# Nanobody replacements against a cyclic nucleotide-binding domain protein

The starting design was a 116-residue nanobody (VHH) directed at a cyclic nucleotide-binding domain-containing protein from Betaproteobacteria. All structures and binding outcomes here were computed, not measured.

Target: MWILSLLKPDPPLASHFMPGKIHHVPAGCALFEEGDAGDTMYILTHGSAEISSPARAVEPLGPGAIVGELSLVAPGPRPATVKARQDCEFVAVDARSFQDIVRDNPAFALEVMRSLARRLPATPQG

Starting nanobody: EVQLVESGGGLVQAGGSLRLSCAASGSLSSTLIVGWYRQAPGKQRVVVASIFINGDTFYSNSVKGRFTISRDNAKNTVYLQMNSLKPEDTAVYYCWLITLTLKFYWGQGTQVTVSS

Computed backbone of the complex, before any changes:
Amino acid sequence: MWILSLLKPDPPLASHFMPGKIHHVPAGCALFEEGDAGDTMYILTHGSAEISSPARAVEPLGPGAIVGELSLVAPGPRPATVKARQDCEFVAVDARSFQDIVRDNPAFALEVMRSLARRLPATPQG
Amino acid sequence: EVQLVESGGGLVQAGGSLRLSCAASGSLSSTLIVGWYRQAPGKQRVVVASIFINGDTFYSNSVKGRFTISRDNAKNTVYLQMNSLKPEDTAVYYCWLITLTLKFYWGQGTQVTVSS
């Protein structure tokens, strides 16, 4: 019976259905695509997704994964695409929420920096 | 590692109330997000409510105004107060959390059955 829900057109944006910070992204749809403007980080709370870019192999994502963290520090075009493999829920963390969390929990900033470091390309050689 | 144990489920008549509890084996003060999913028979699991470390709460539209998520850090326990229950609220309710180190944990669930 659930399969009929999977076949119907998905509502336009998760933020319109979830007040505040929750984004629902249907299977096959993107949370954001490379080149999109962005300034918000997301945490995957339900489902499975993937992140990809022209320069890097596809990385699978499960609950607890963060994405979009570079645009939190440097707002601008997204450097990668995040696409849902199944129906997903993401929690948005904007710059203010990030600063509020880090103020009392500085270790969280390290977790975000580790994610950034894992996804940076190698430094070009000379 | 964090273990989560849900309790407080049961059978209740429509219009009634239940309070679900979720006891965490670790400190909730080190938890970034904690929340509840539910899964009805034959349906996919959906988000019900969550509470962020800064106290912000989020509710699905189907429960907004009827359910309240809260936490008691001294008892390491998260609650879901469910009022004005409807038969469509019948489901297994799961507690879940994401730590500040981005580890995800969930419990085994507690059954809520709302009879008409």

Numbering runs sequentially along each chain, not by an antibody scheme. The binder's CDR1 and CDR2 covered a hydrophobic patch spanning strands and helices, including target I43, V91, V93, I101 and F108. Binder D56 formed a salt bridge with target K21, and framework Y37 hydrogen-bonded to the backbone of target T45. CDR3 stretched from target T45 and P63 across to N105 and E111.

## L100F

Logged L100F. Predicted affinity for the target: maintained. The CDR3 leucine had rested on target N105 and F108. Phenylalanine also reached target I101, without evident benefit, so the starting sequence remained the working design.

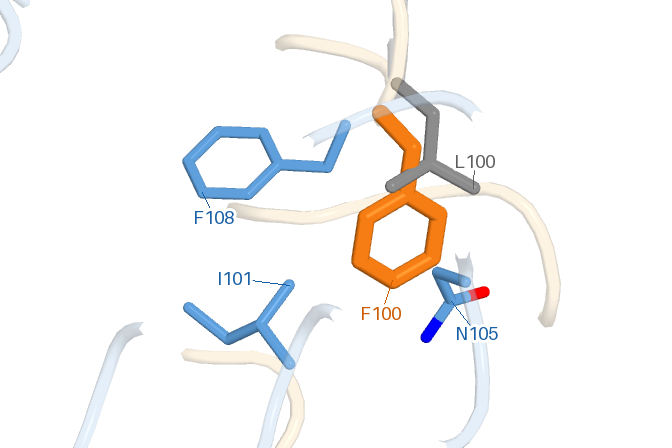
L100F beside target I101, N105 and F108, with the old side chain gray, the new one orange and target residues blue. In every panel, a dashed line is a polar contact in that particular model; some don't hold up in repeat predictions, and the text doesn't count them.

## L32D+I33L+L100K

The model indicated that L32D+I33L+L100K weakened the interface. No reliable pose emerged. Binder L32 and L100 had both touched target F108, so charges beside that ring may have been costly, though I33L could also have contributed.

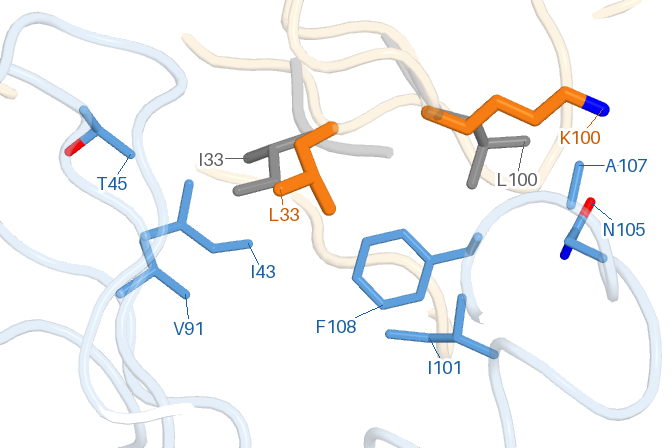
L100K and I33L overlaid on the earlier pose, near target I43, T45 and F108.

## I98Y+L100I+F104I

The I98Y+L100I+F104I variant was expected to bind more weakly than the working design. Its placement was uncertain. Binder I98 had lain against target T45 and G64, where tyrosine might not fit, but the three CDR3 changes could not be separated.

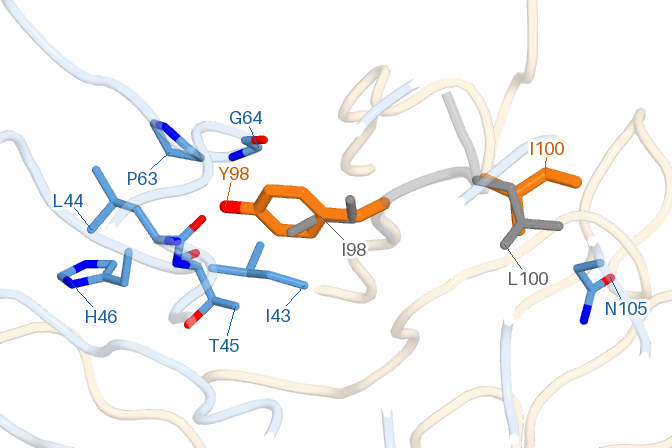
L100I and I98Y overlaid on the earlier pose, near target T45, G64 and N105.

## F104Y

F104Y presumably made the binder inferior to the working design. Phenylalanine had rested on target P63, and adding just a hydroxyl left no dependable pose. The polar group may have lacked room or a partner.

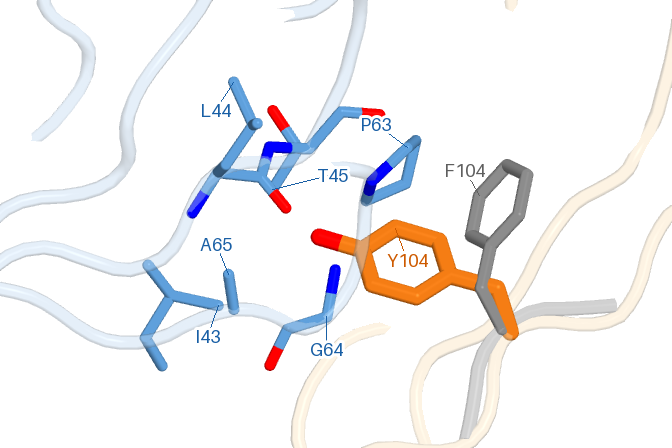
F104Y overlaid on the earlier pose, near target P63 and G64.

## I53V

Logged I53V. Predicted affinity: worsened. The CDR2 isoleucine had touched target I101, and the variant could not be placed with confidence. Valine, one carbon shorter, may have covered that helix residue less well.

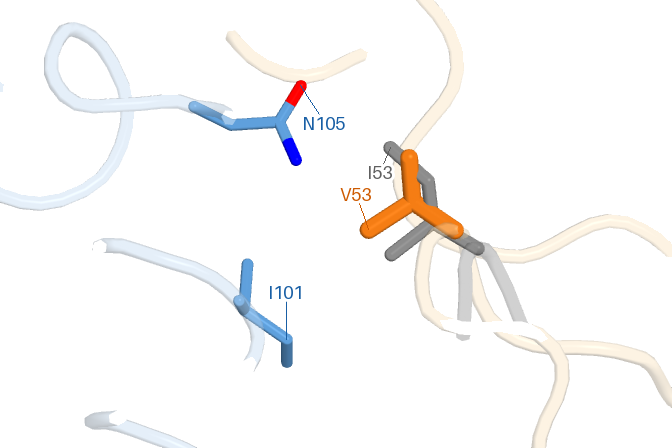
I53V beside target I101 and N105.

## Y59P+I98T+F104L

Modelling suggested that Y59P+I98T+F104L weakened the interface. No pose was convincing. Binder Y59 had made no stable contact, but proline could have distorted the backbone, while the smaller CDR3 residues offered less surface to target T45, G64 and P63.

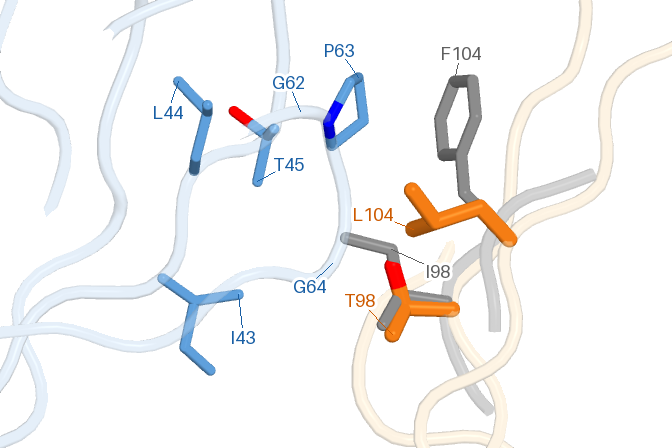
I98T and F104L overlaid on the earlier pose, near target T45, P63 and G64.

## S50T+F58W+L100F

Weaker binding was expected of S50T+F58W+L100F. The pose was unresolved. Since L100F alone had been neutral, suspicion fell on the added CDR2 bulk: binder S50 had grazed target I22, and F58 had lain on target K21 and I22.

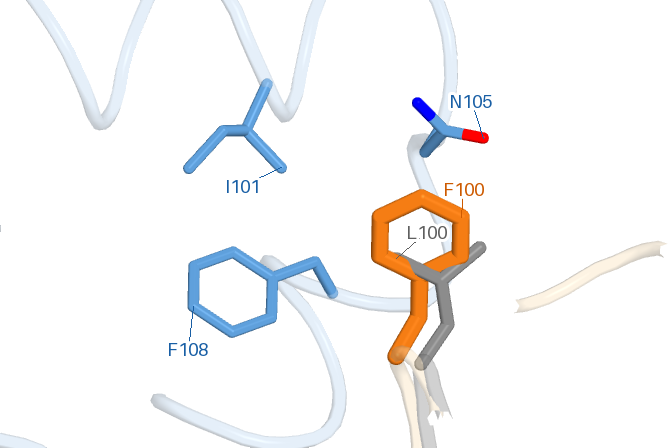
L100F beside target I101, N105 and F108.

## I53Q+F58Y

I53Q+F58Y presumably gave a poorer binder than the working design. It found no reliable placement. Both replacements added polarity at packing contacts, one facing target I101 and the other target K21 and I22, and either could have been responsible.

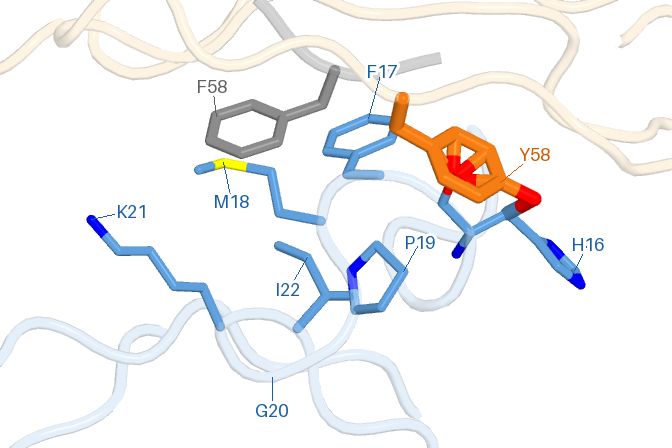
F58Y beside target G20, K21 and I22.

## V34M+T101S+L102Q

Logged V34M+T101S+L102Q. Predicted affinity: improved. Binder L102 had only packed against target I66 and E111. Glutamine kept the I66 contact and hydrogen-bonded to both its backbone and E111, plausibly suiting this partly polar site.

Binder S101 only brushed target E111, and M34, like the valine, made no lasting contact. Binder I33 and F52 picked up target I43 as L32 lost it, and binder I53 reached target N105. No replacement was tested alone, and all three entered the working design.

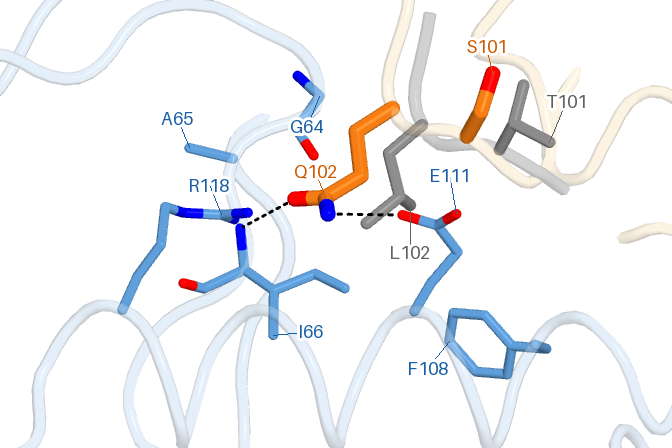
L102Q and T101S beside target I66, F108 and E111.

## L32W+N54Y+Y59Q

The model indicated that L32W+N54Y+Y59Q greatly weakened the interface. No credible pose remained. Binder L32 had touched target I101 and F108, while N54 had hydrogen-bonded to target D100, and large rings may have crowded both sites. Binder Y59 had only skimmed target I22.

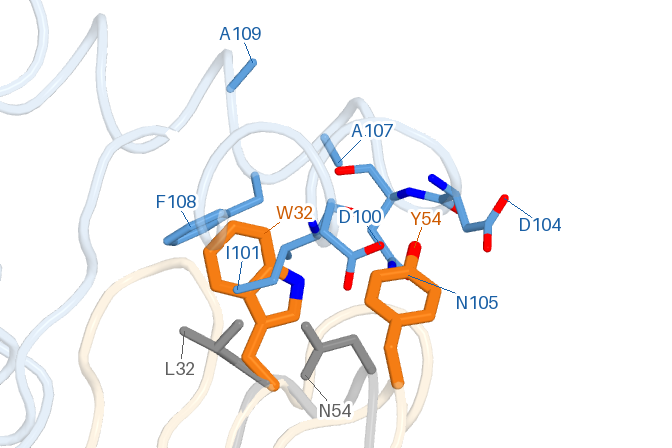
L32W and N54Y overlaid on the earlier pose, near target D100, I101 and F108.

## F58S

The F58S variant was expected to bind more strongly than the working design. Phenylalanine had touched target G20, K21, I22 and V91, whereas serine retained only K21 and I22. Binder D56 also came close to the like-charged target D100. These contacts did not explain the gain. F58S was carried forward.

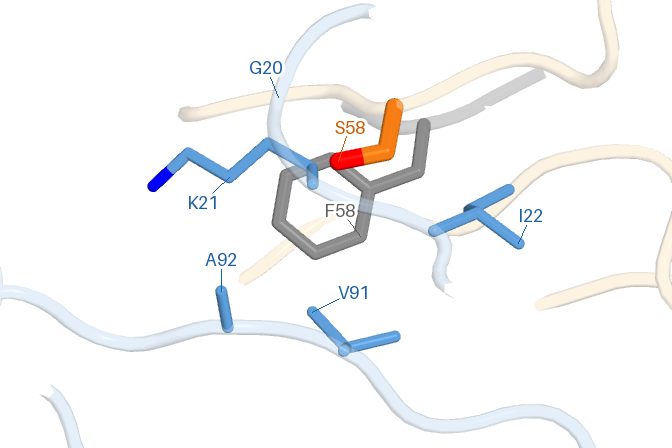
F58S beside target K21, I22 and V91.

## L100F on the updated design

This time L100F presumably made the binder superior to the working design. Leucine now touched only target F108, while phenylalanine spanned N105, A107 and F108. Binder Q102 also gained target G64. The intervening replacements may have positioned CDR3 to make better use of the ring, and L100F was kept.

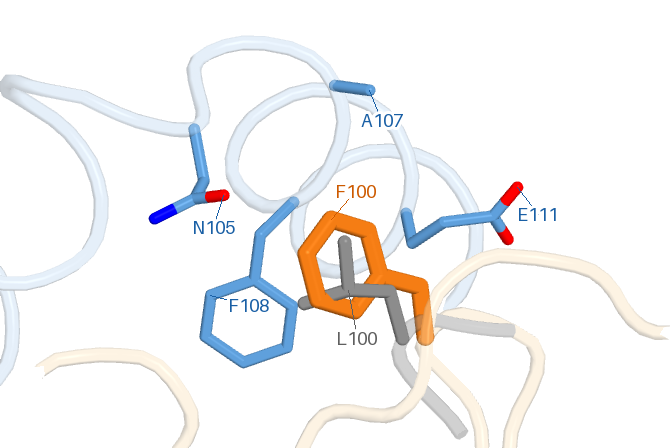
L100F beside target N105, A107 and F108.

## L32K+N54G

Logged L32K+N54G. Predicted affinity: much worsened. The variant had no trustworthy pose. Lysine brought a charge where binder L32 had met target I101 and F108, and glycine removed a side chain touching target I101. Either could have disrupted the patch.

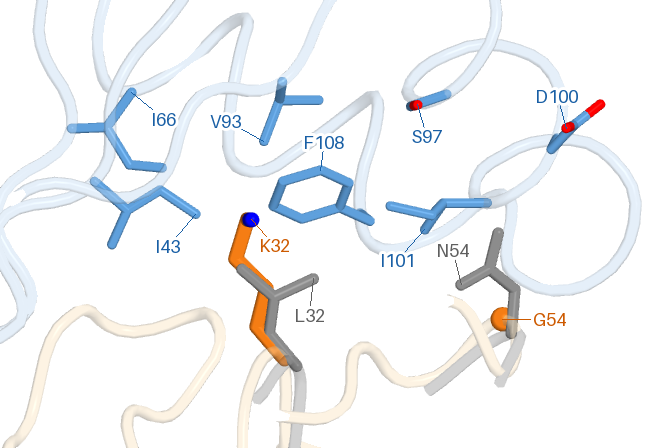
L32K and N54G overlaid on the earlier pose, near target D100, I101 and F108.

## I53P+F104H

Modelling suggested that I53P+F104H severely weakened the interface. Its placement was unresolved. Proline may have bent CDR2 where binder I53 met target N105. Histidine, like the earlier tyrosine, offered a more polar ring to target P63.

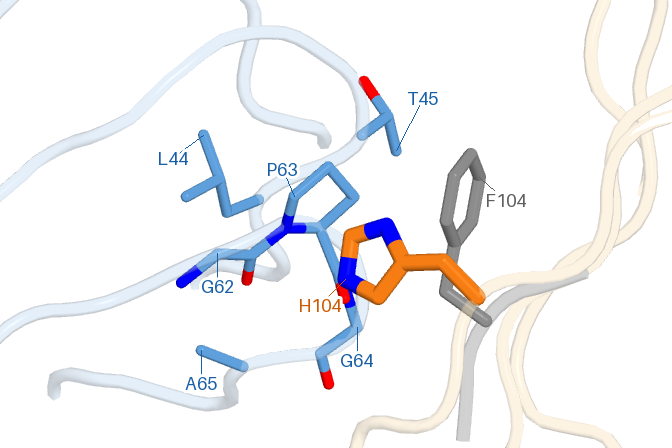
F104H overlaid on the earlier pose, near target P63 and G64.

## I33Q+D56R+F100M

Far weaker binding was expected of I33Q+D56R+F100M. No dependable pose was found. Arginine removed the like-charge pairing with target D100 but set a positive charge by target K21, the former salt-bridge partner. The variant also gave up the isoleucine on target I43 and the ring on target F108, so the cause stayed ambiguous.

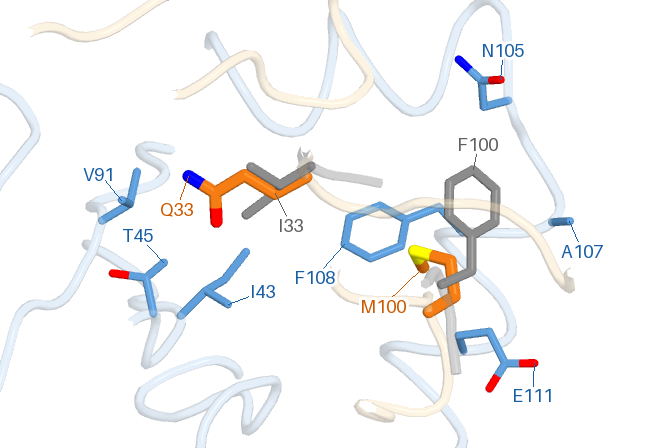
F100M and I33Q overlaid on the earlier pose, near target I43, A107 and F108.

## S58M

S58M presumably left the binder on par with the working design. Serine had touched only target I22 in this background, and methionine added K21 and V91. Wider contact here brought no apparent advantage, and serine stayed.

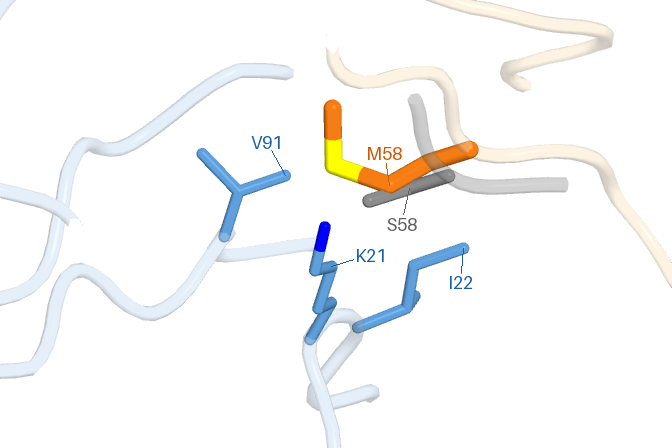
S58M beside target K21, I22 and V91.

## S30E+F52L

Logged S30E+F52L. Predicted affinity: improved. Binder position 30 made no persistent contact before or after. Binder F52 had touched target I43, V91, V93 and I101, but leucine kept only V93. Meanwhile binder I33 reached target V91, I53 reached target I101, and N54 packed against target D100. The smaller residue may have let its neighbours settle closer, though S30E could also have mattered. Both were carried forward.

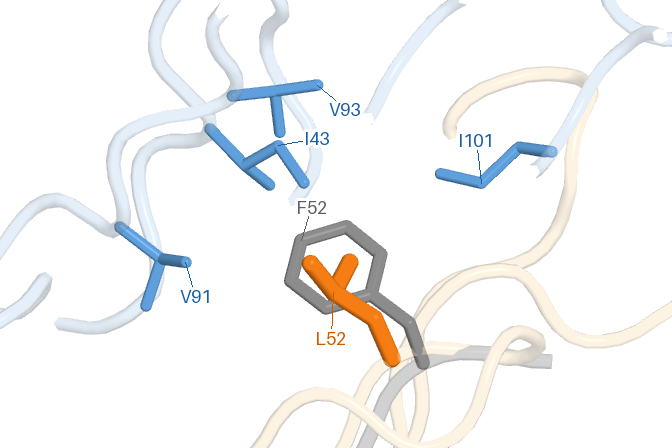
F52L beside target I43, V91, V93 and I101.

## F100P

The model indicated that F100P greatly weakened the interface. Proline still touched target N105 and F108 but lost A107, and binder I33 lost target I43. A smaller surface and a constrained CDR3 backbone may both have contributed. Phenylalanine stayed.

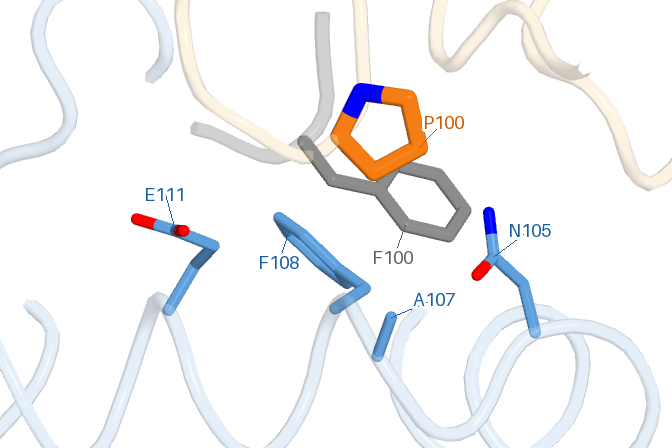
F100P beside target N105, A107 and F108.

## The final design and what the target favors

The best design carried S30E+V34M+F52L+F58S+L100F+T101S+L102Q. It was predicted to bind far better than the start, with a confidently modelled interface.

Final nanobody: EVQLVESGGGLVQAGGSLRLSCAASGSLSETLIMGWYRQAPGKQRVVVASILINGDTSYSNSVKGRFTISRDNAKNTVYLQMNSLKPEDTAVYYCWLITFSQKFYWGQGTQVTVSS

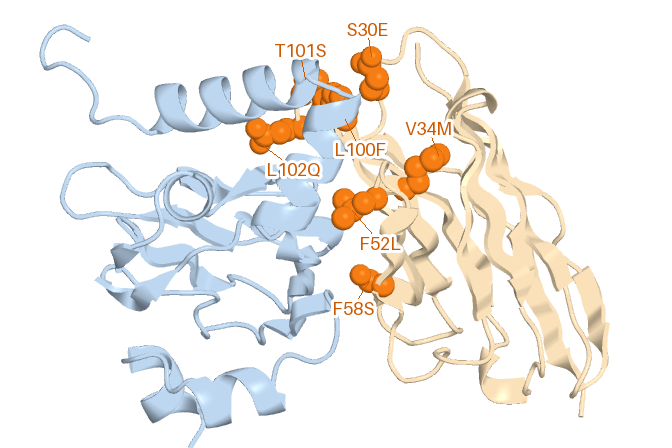
The final complex, with the target pale blue, the binder pale orange and side chains that differ from the start as orange spheres.

The predictions favored aliphatic binder residues at 32, 33, 52 and 53 over target I43, V91, V93, I101 and F108. Binder W96 and I98 covered target T45. Phenylalanine suited binder position 104 against target P63 and, in the later background, position 100 against target N105, A107 and F108. Position 58 needed no ring, with serine and methionine faring alike.

Polar binder residues were favored where they had partners. In the final model, N54 hydrogen-bonded to target D100, D56 paired with target K21 and S97, and Q102 bonded to target S115 and the I66 backbone. Framework Y37 and R45 made hydrogen bonds involving the backbone at target T45 and H46, respectively.

Single replacements argued against valine at binder position 53, proline at 100 and tyrosine at 104. Combined variants suggested, less firmly, avoiding charge or a large ring at 32 and charge reversal at 56. Extra contacts alone did not reliably improve predicted binding.